A lone lysine stands out in this site, the only positive side chain among a crowd of acidic and uncharged ones. It belongs to our target, an acyl carrier protein from Streptomyces. Every structure and every effect on binding here is a computed estimate, and none has been measured.

The target reads: MSTIKEQVIQLIATQLGVKEQEVTPEKSLVDDLGADSEDTLELKVVLEDHFGIVIPDEEAERIRTVQHAINYAMASR

The starting minibinder, 72 residues long, reads: PPDPTTEAGRRELEEIRHREAREEIKAAKEPLRRRERRLVAASGGEREAYEIRVIFVRILMAVSITIRRIYA

Structure prediction before any mutation:
């Protein structure tokens, strides 16, 4: 169906309420896409549930850009 | 009000609908997030709390998708 990259972008766009086209790899979740603390907690769980993985809190703090989320999802396959 | 017969006007109307949907989604999420926090606080441990969080992110995602479709 869709690639892991496309899935992560769609999940982020839906979760943050921004247009999918605005979600590009270099964008910061907080600074560019407007994520607040509740958004970031929810996004962590969304990614875990969607990909069937566990993201430790320390690793989740390192996920600051869209590219970081894509890389983590790809590496966890 | 933006002019729907021009491309610029149509683009502005689309932005307005998108913004309105985002605000409605935020309003719909707030009581759900409050209920989630209450259930997590009452949970018997970390495993149960996580199961509650998974249920709620699935609900919140469905809410976002549904409202976006209404405003599309």
């Amino acid at each position: 169906m869709s690639t892991i990259k496309e899935q992560v972008i769609q999940l982020i766009a839906t979760q943050l309420g921004v247009k999918e086209q605005e979600v590009t790899p270099e964008k910061s979740l907080v600074d560019d896409l407007g994520a607040d603390s509740e958004d970031t907690l929810e996004l962590k769980v969304v990614l875990e549930d969607h990909f069937g993985i566990v993201i430790p809190d320390e690793e989740a703090e390192r996920i600051r850009t869209v590219q970081h989320a894509i890389n983590y999802a790809m590496a966890s396959r | 009000p933006p002019d729907p017969t021009t491309e610029a006007g149509r683009r502005e109307l689309e932005e307005i609908r998108h913004r309105e949907a985002r605000e409605e989604i935020k309003a719909a999420k707030e009581p759900l997030r409050r209920r989630e926090r209450r259930l997590v606080a009452a949970s018997g441990g970390e495993r149960e709390a996580y199961e509650i969080r998974v249920i709620f992110v699935r609900i919140l995602m469905a809410v976002s998708i549904t409202i976006r479709r209404i405003y599309a």

Two binder helices meet the site. The first reaches the target's Lys19 loop and its acidic Glu38, Asp39 and Glu42, while the second lies along the target's Val45, Val46 and Thr14. Each step alters the incumbent, the best binder so far, and is compared with it.

Do H18Q and E30R make the binder stick better? Yes, predicted binding improves, and both are kept. On the first helix, Gln18 retains histidine's contact with the target's Lys19 but leaves its Val18. Arg30 finds no steady partner, yet replacing Glu30 removes a negative charge beside the target's Glu38, plausibly easing repulsion. The binder's Ser64 also gains a backbone hydrogen bond to the target's Thr14, while the binder's Glu15 loses its Lys19 salt bridge. Neither substitution can claim sole credit.

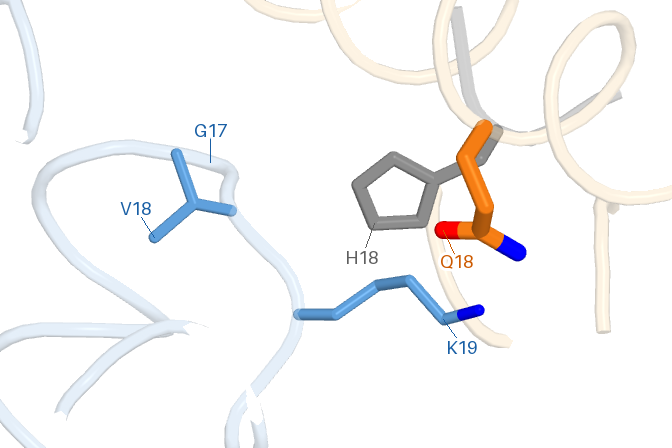
H18Q is shown beside the target's Gly17, Val18 and Lys19, with the old side chain gray, the new one orange and the target blue. Throughout, dashed lines are the polar contacts of just the one model drawn; a bond that most other predictions lack is treated as absent in the text.

What is the expected affinity change for R68M? An increase, so methionine stays. This second-helix arginine touches the target's Gly17 and Val18 and hydrogen-bonds to the Gly17 backbone. Methionine merely rests against Gly17. An uncharged, flexible chain may suit this loop, though the lost contacts do not explain the gain.

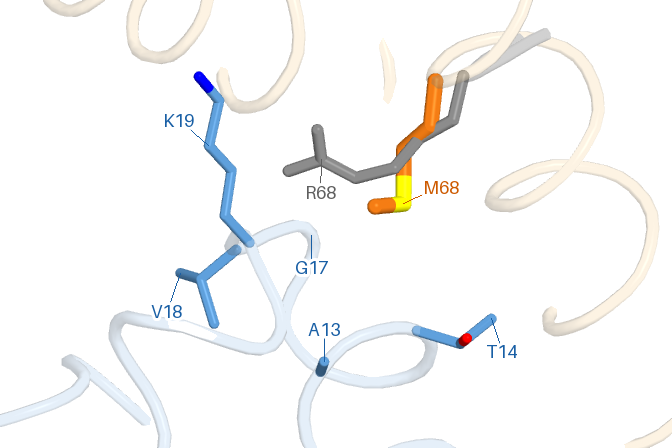
R68M is shown near the target's Thr14, Gly17 and Val18.

Would S43A with L60Q help or hurt? They are predicted to help, and both join the incumbent. The binder's loop position 43 makes no steady contact either way. On the second helix, Leu60 lies against the target's Glu42, whereas glutamine hydrogen-bonds to it, probably a better match for a carboxylate. The binder's Lys29 also gains a salt bridge to the target's Asp39.

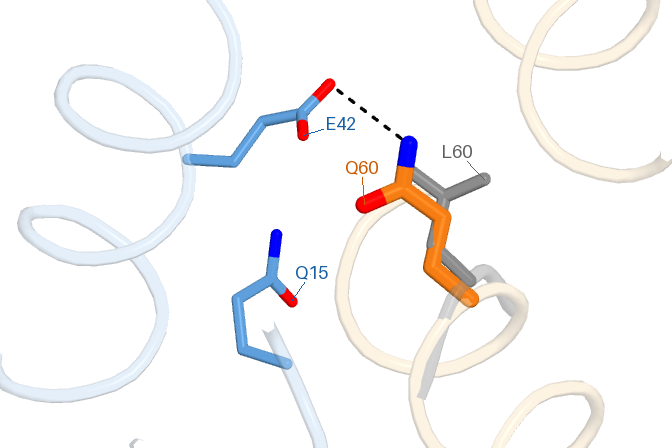
L60Q is shown with the target's Gln15 and Glu42.

Do R53T and M68D tighten binding? No, predicted binding is far worse, and the model cannot place the binder reliably. The incumbent's Arg53 only grazes the target's Val45, and its Met68 touches Gly17. Both substitutions make the binder more negative, which may sit badly with an acidic target.

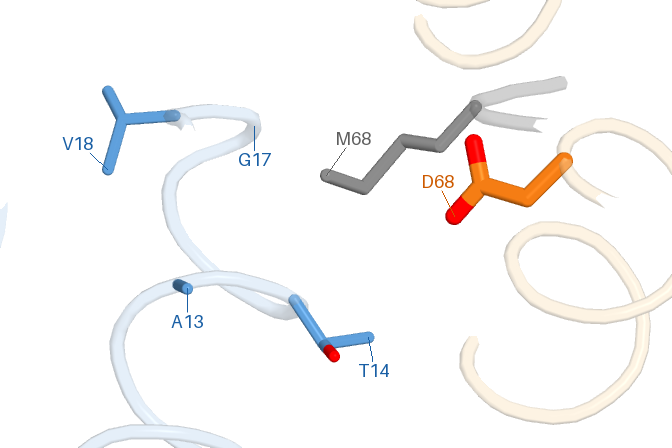
M68D is shown near the target's Thr14, Gly17 and Val18.

How should affinity change with E14L and K29E? A large decrease is predicted, with no dependable pose. The binder's Glu14 pairs with the target's Lys19, and its Lys29 holds the target's Asp39 and Gln15 backbone. Leucine cannot form a salt bridge, and glutamate would presumably repel Asp39.

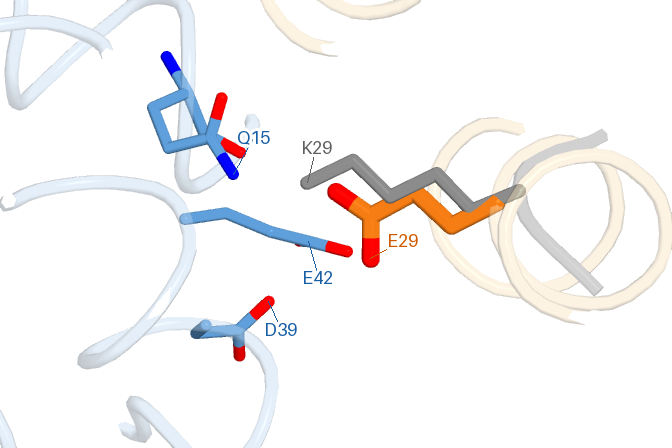
K29E is laid onto the earlier design's pose, by the target's Gln15, Asp39 and Glu42.

Would Q18Y and I65L help or hurt? In the model they hurt. Tyr18 adds the target's Val18 to glutamine's Lys19 contact, and Leu65, like isoleucine, touches the target's Thr14. Salt bridges even appear from the binder's Glu15 and Arg33 to the target's Lys19 and Asp36, respectively. These contacts leave the decline unexplained.

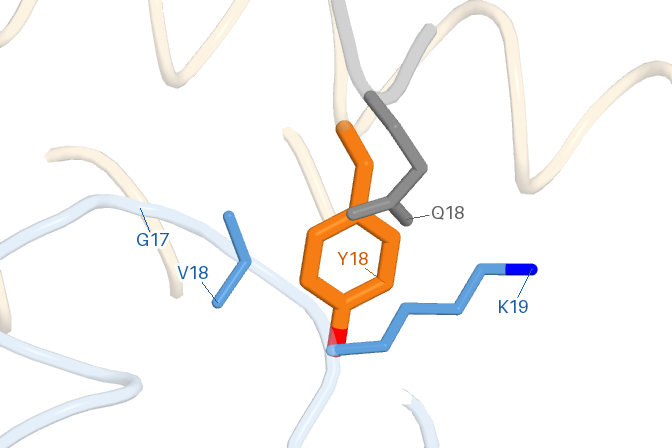
Q18Y is shown beside the target's Gly17, Val18 and Lys19.

Does the binder hold on better with R22Q and Y50L? No, computed binding is much weaker. The binder's Arg22 hydrogen-bonds to the backbone of the target's Leu16 and Gly34 and touches its Val18; the shorter glutamine just meets Gly17. On the second helix, Tyr50 covers the target's Val45 and Glu48 and hydrogen-bonds to the latter, while leucine makes no lasting contact. Either loss could be costly.

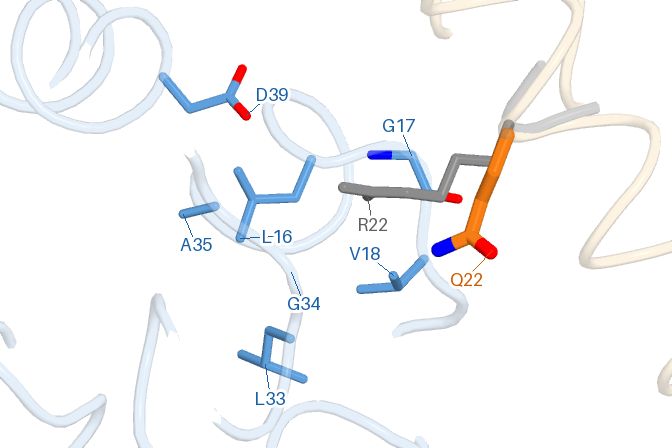
R22Q is shown among the target's Leu16, Gly17, Val18 and Gly34.

What is the expected affinity change for R53Q with M68Y? A steep decrease, without a trustworthy pose. Glutamine removes the charge beside the target's Val45, and tyrosine brings a rigid ring to its Gly17 loop. These two binder positions again change together, so their effects cannot be separated.

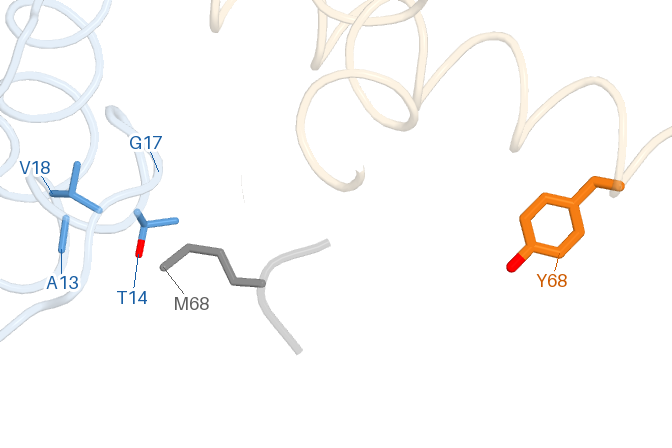
M68Y is laid onto the earlier design's pose, near the target's Thr14, Gly17 and Val18.

Would V54I help or hurt? Neither, really, by prediction, so valine stays. Both side chains touch the target's Asp49 from the second helix. The longer isoleucine also reaches the target's Val45, but the binder's Tyr50 loses that same contact, perhaps an even trade.

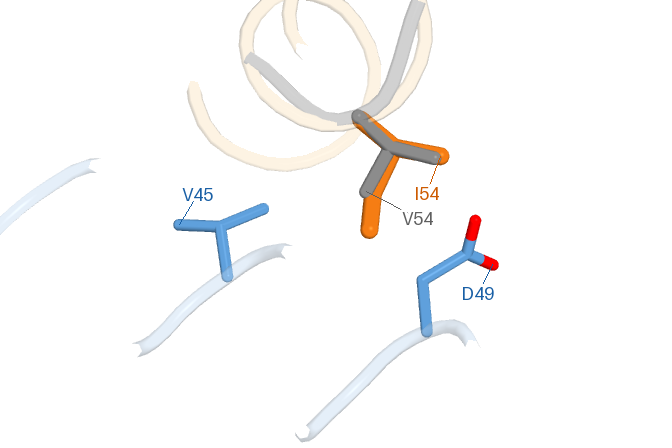
V54I is shown with the target's Val45 and Asp49.

Do E14D and Q60S strengthen the grip? No, modelled binding worsens. The binder's Asp14 still pairs with the target's Lys19, and its Ser60 still hydrogen-bonds to Glu42. Elsewhere, however, the binder's Lys29 loses the target's Asp39 and its Tyr50 loses Val45, although a like-charge encounter with Glu42 also disappears. Shorter side chains may keep their partners only by shifting the binder.

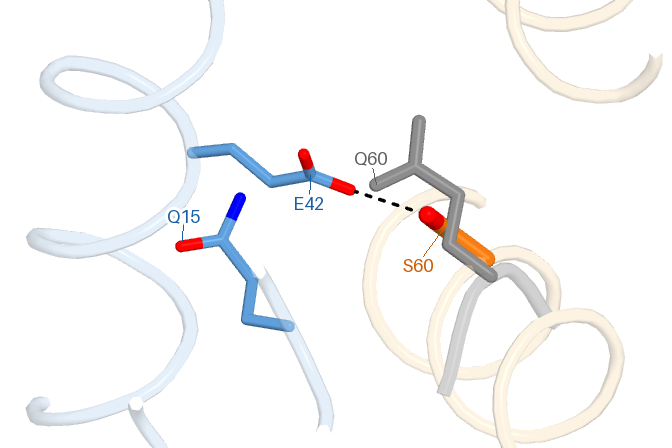
Q60S is shown with the target's Gln15 and Glu42.

What change should we expect from R33H and M61Q? A large drop in predicted affinity, with no reliable placement. The binder's Arg33 bridges the target's Glu38, Asp39 and Glu42, which a short, mostly neutral histidine is unlikely to manage. Its Met61 nestles among the target's Leu11, Thr14, Gln15 and Val46, a partly greasy patch that probably suits glutamine less.

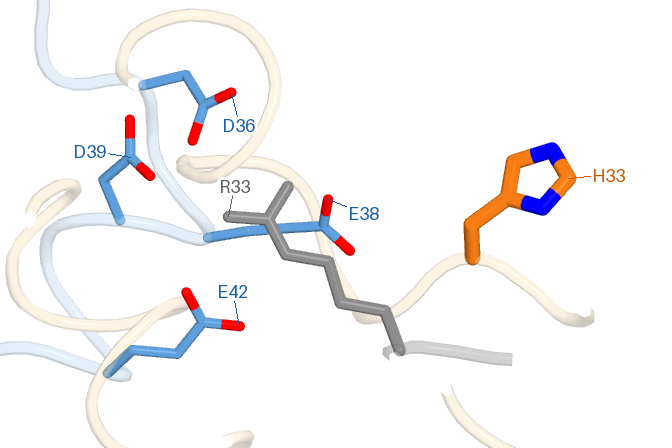
R33H is laid onto the earlier design's pose, facing the target's Glu38, Asp39 and Glu42.

Would R33M and R37E help or hurt? They are predicted to hurt badly. Met33 still leans on the target's Glu38 but forms none of arginine's salt bridges. A helical turn away, Glu37 gives up Arg37's bridge to Glu38, and the binder's Lys29 loses its partners too. The acidic cluster seems to need positive charge opposite it.

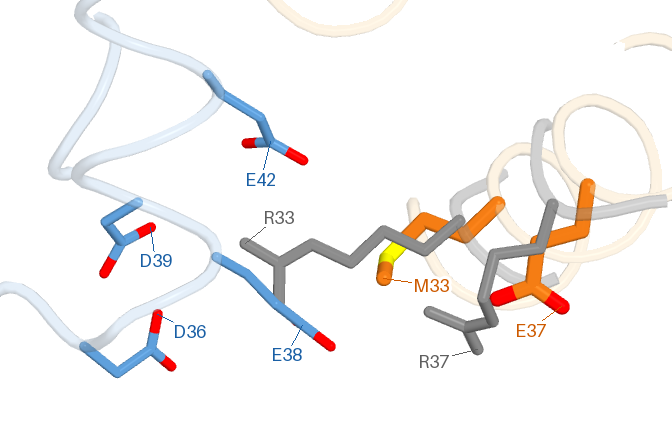
R33M and R37E are shown facing the target's Asp36, Glu38, Asp39 and Glu42.

Do R22Q and V57M improve binding? No, the prediction is far worse and the pose uncertain. The binder's Val57 fits against the target's Glu42, Val45 and Val46, where methionine may be too long. R22Q has now appeared in two sharp declines, suggesting that arginine's backbone hydrogen bonds matter, though it is accompanied each time.

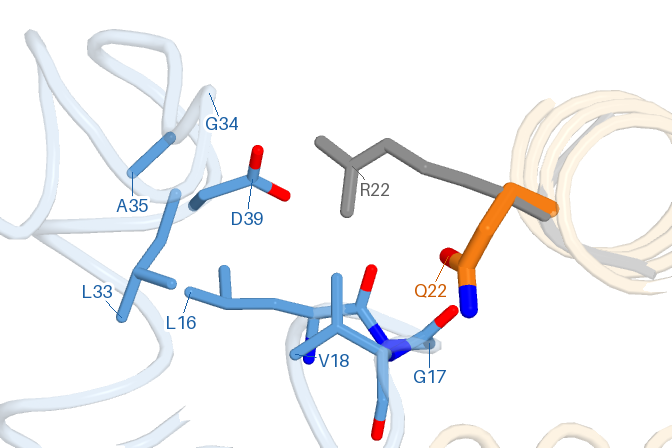
R22Q is laid onto the earlier design's pose, among the target's Leu16, Val18 and Gly34.

What is the expected affinity change for R33V with S64V? A large decrease, and no convincing pose emerges. Valine offers neither Arg33's charge toward the target's acidic cluster nor Ser64's hydroxyl toward the target's Thr14 backbone, so both polar attachments are presumably lost.

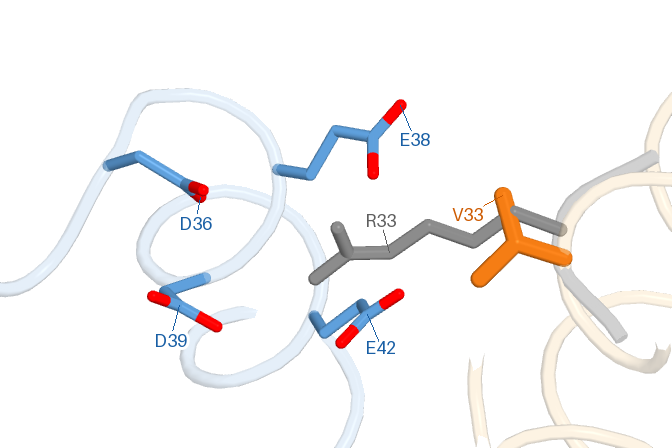
R33V is shown facing the target's Glu38, Asp39 and Glu42.

Would M61N and S64Y help or hurt? By prediction they hurt greatly. Of methionine's partners on the target, Asn61 keeps only Thr14. Tyr64 touches the target's Ala13 and Thr14, trading serine's hydrogen bond for one to the target's Val18 backbone. The binder's Lys29 salt bridge and its Ile65 and Met68 contacts vanish. An underfilled patch and a bulky ring may together unseat the helix.

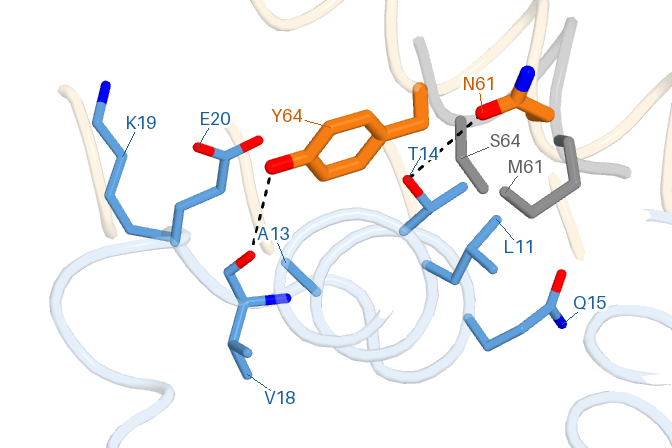
M61N and S64Y are shown near the target's Leu11, Ala13, Thr14, Gln15 and Val18.

Do E14F and Q60P make the binder stick better? No, predicted binding falls sharply, with no credible pose. Phenylalanine cannot replace the binder's Glu14 in its salt bridge to the target's Lys19. Proline cannot donate Gln60's hydrogen bond to the target's Glu42, and may kink the second helix.

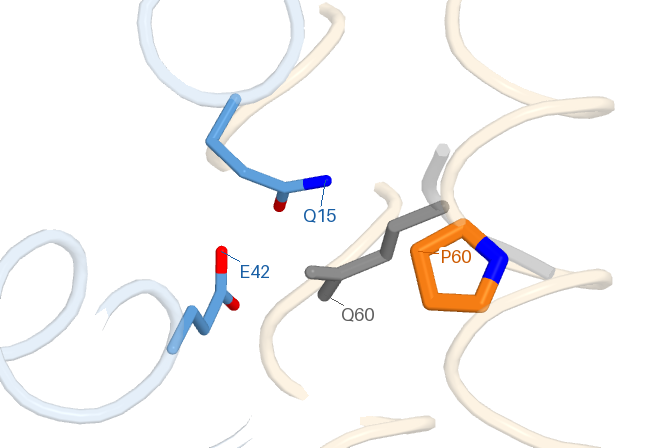
Q60P is shown with the target's Gln15 and Glu42.

The best design overall carries H18Q, E30R, S43A, L60Q and R68M. It is predicted to bind far better than the start, with a confidently modelled interface.

Its sequence is: PPDPTTEAGRRELEEIRQREAREEIKAAKRPLRRRERRLVAAAGGEREAYEIRVIFVRIQMAVSITIMRIYA

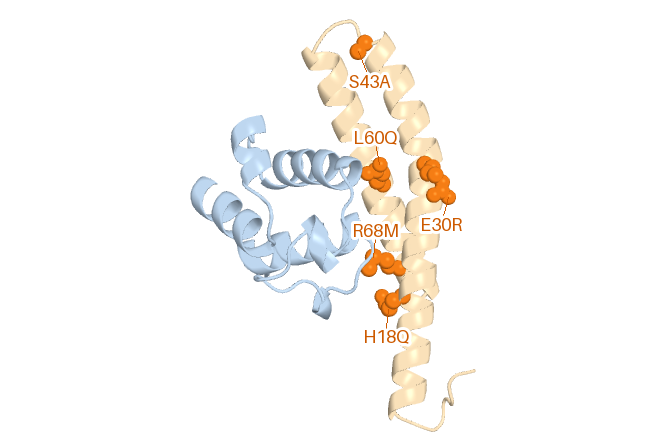
The whole final complex shows the target in pale blue, the binder in pale orange and the side chains changed from the start as orange spheres.

What does this target want? Bearing in mind that most substitutions come in pairs, the predictions favor long, positive side chains on the binder's first helix: Lys29, Arg33 and Arg37 against the target's acidic cluster, and Arg22 reaching its loop backbones. The binder's Glu14 supplies an acid for the target's lone Lys19.

On the second helix, they favor hydrophobic packing from Val57, Met61 and Met68, with valine or isoleucine at 54. Around these, the binder's Tyr50, Gln60 and small Ser64 supply hydrogen bonds, and its Arg58 pairs with the target's Asp49. They argue against acids facing the acidic cluster, short or polar replacements for Met61, bulk at 64, and proline within the helix.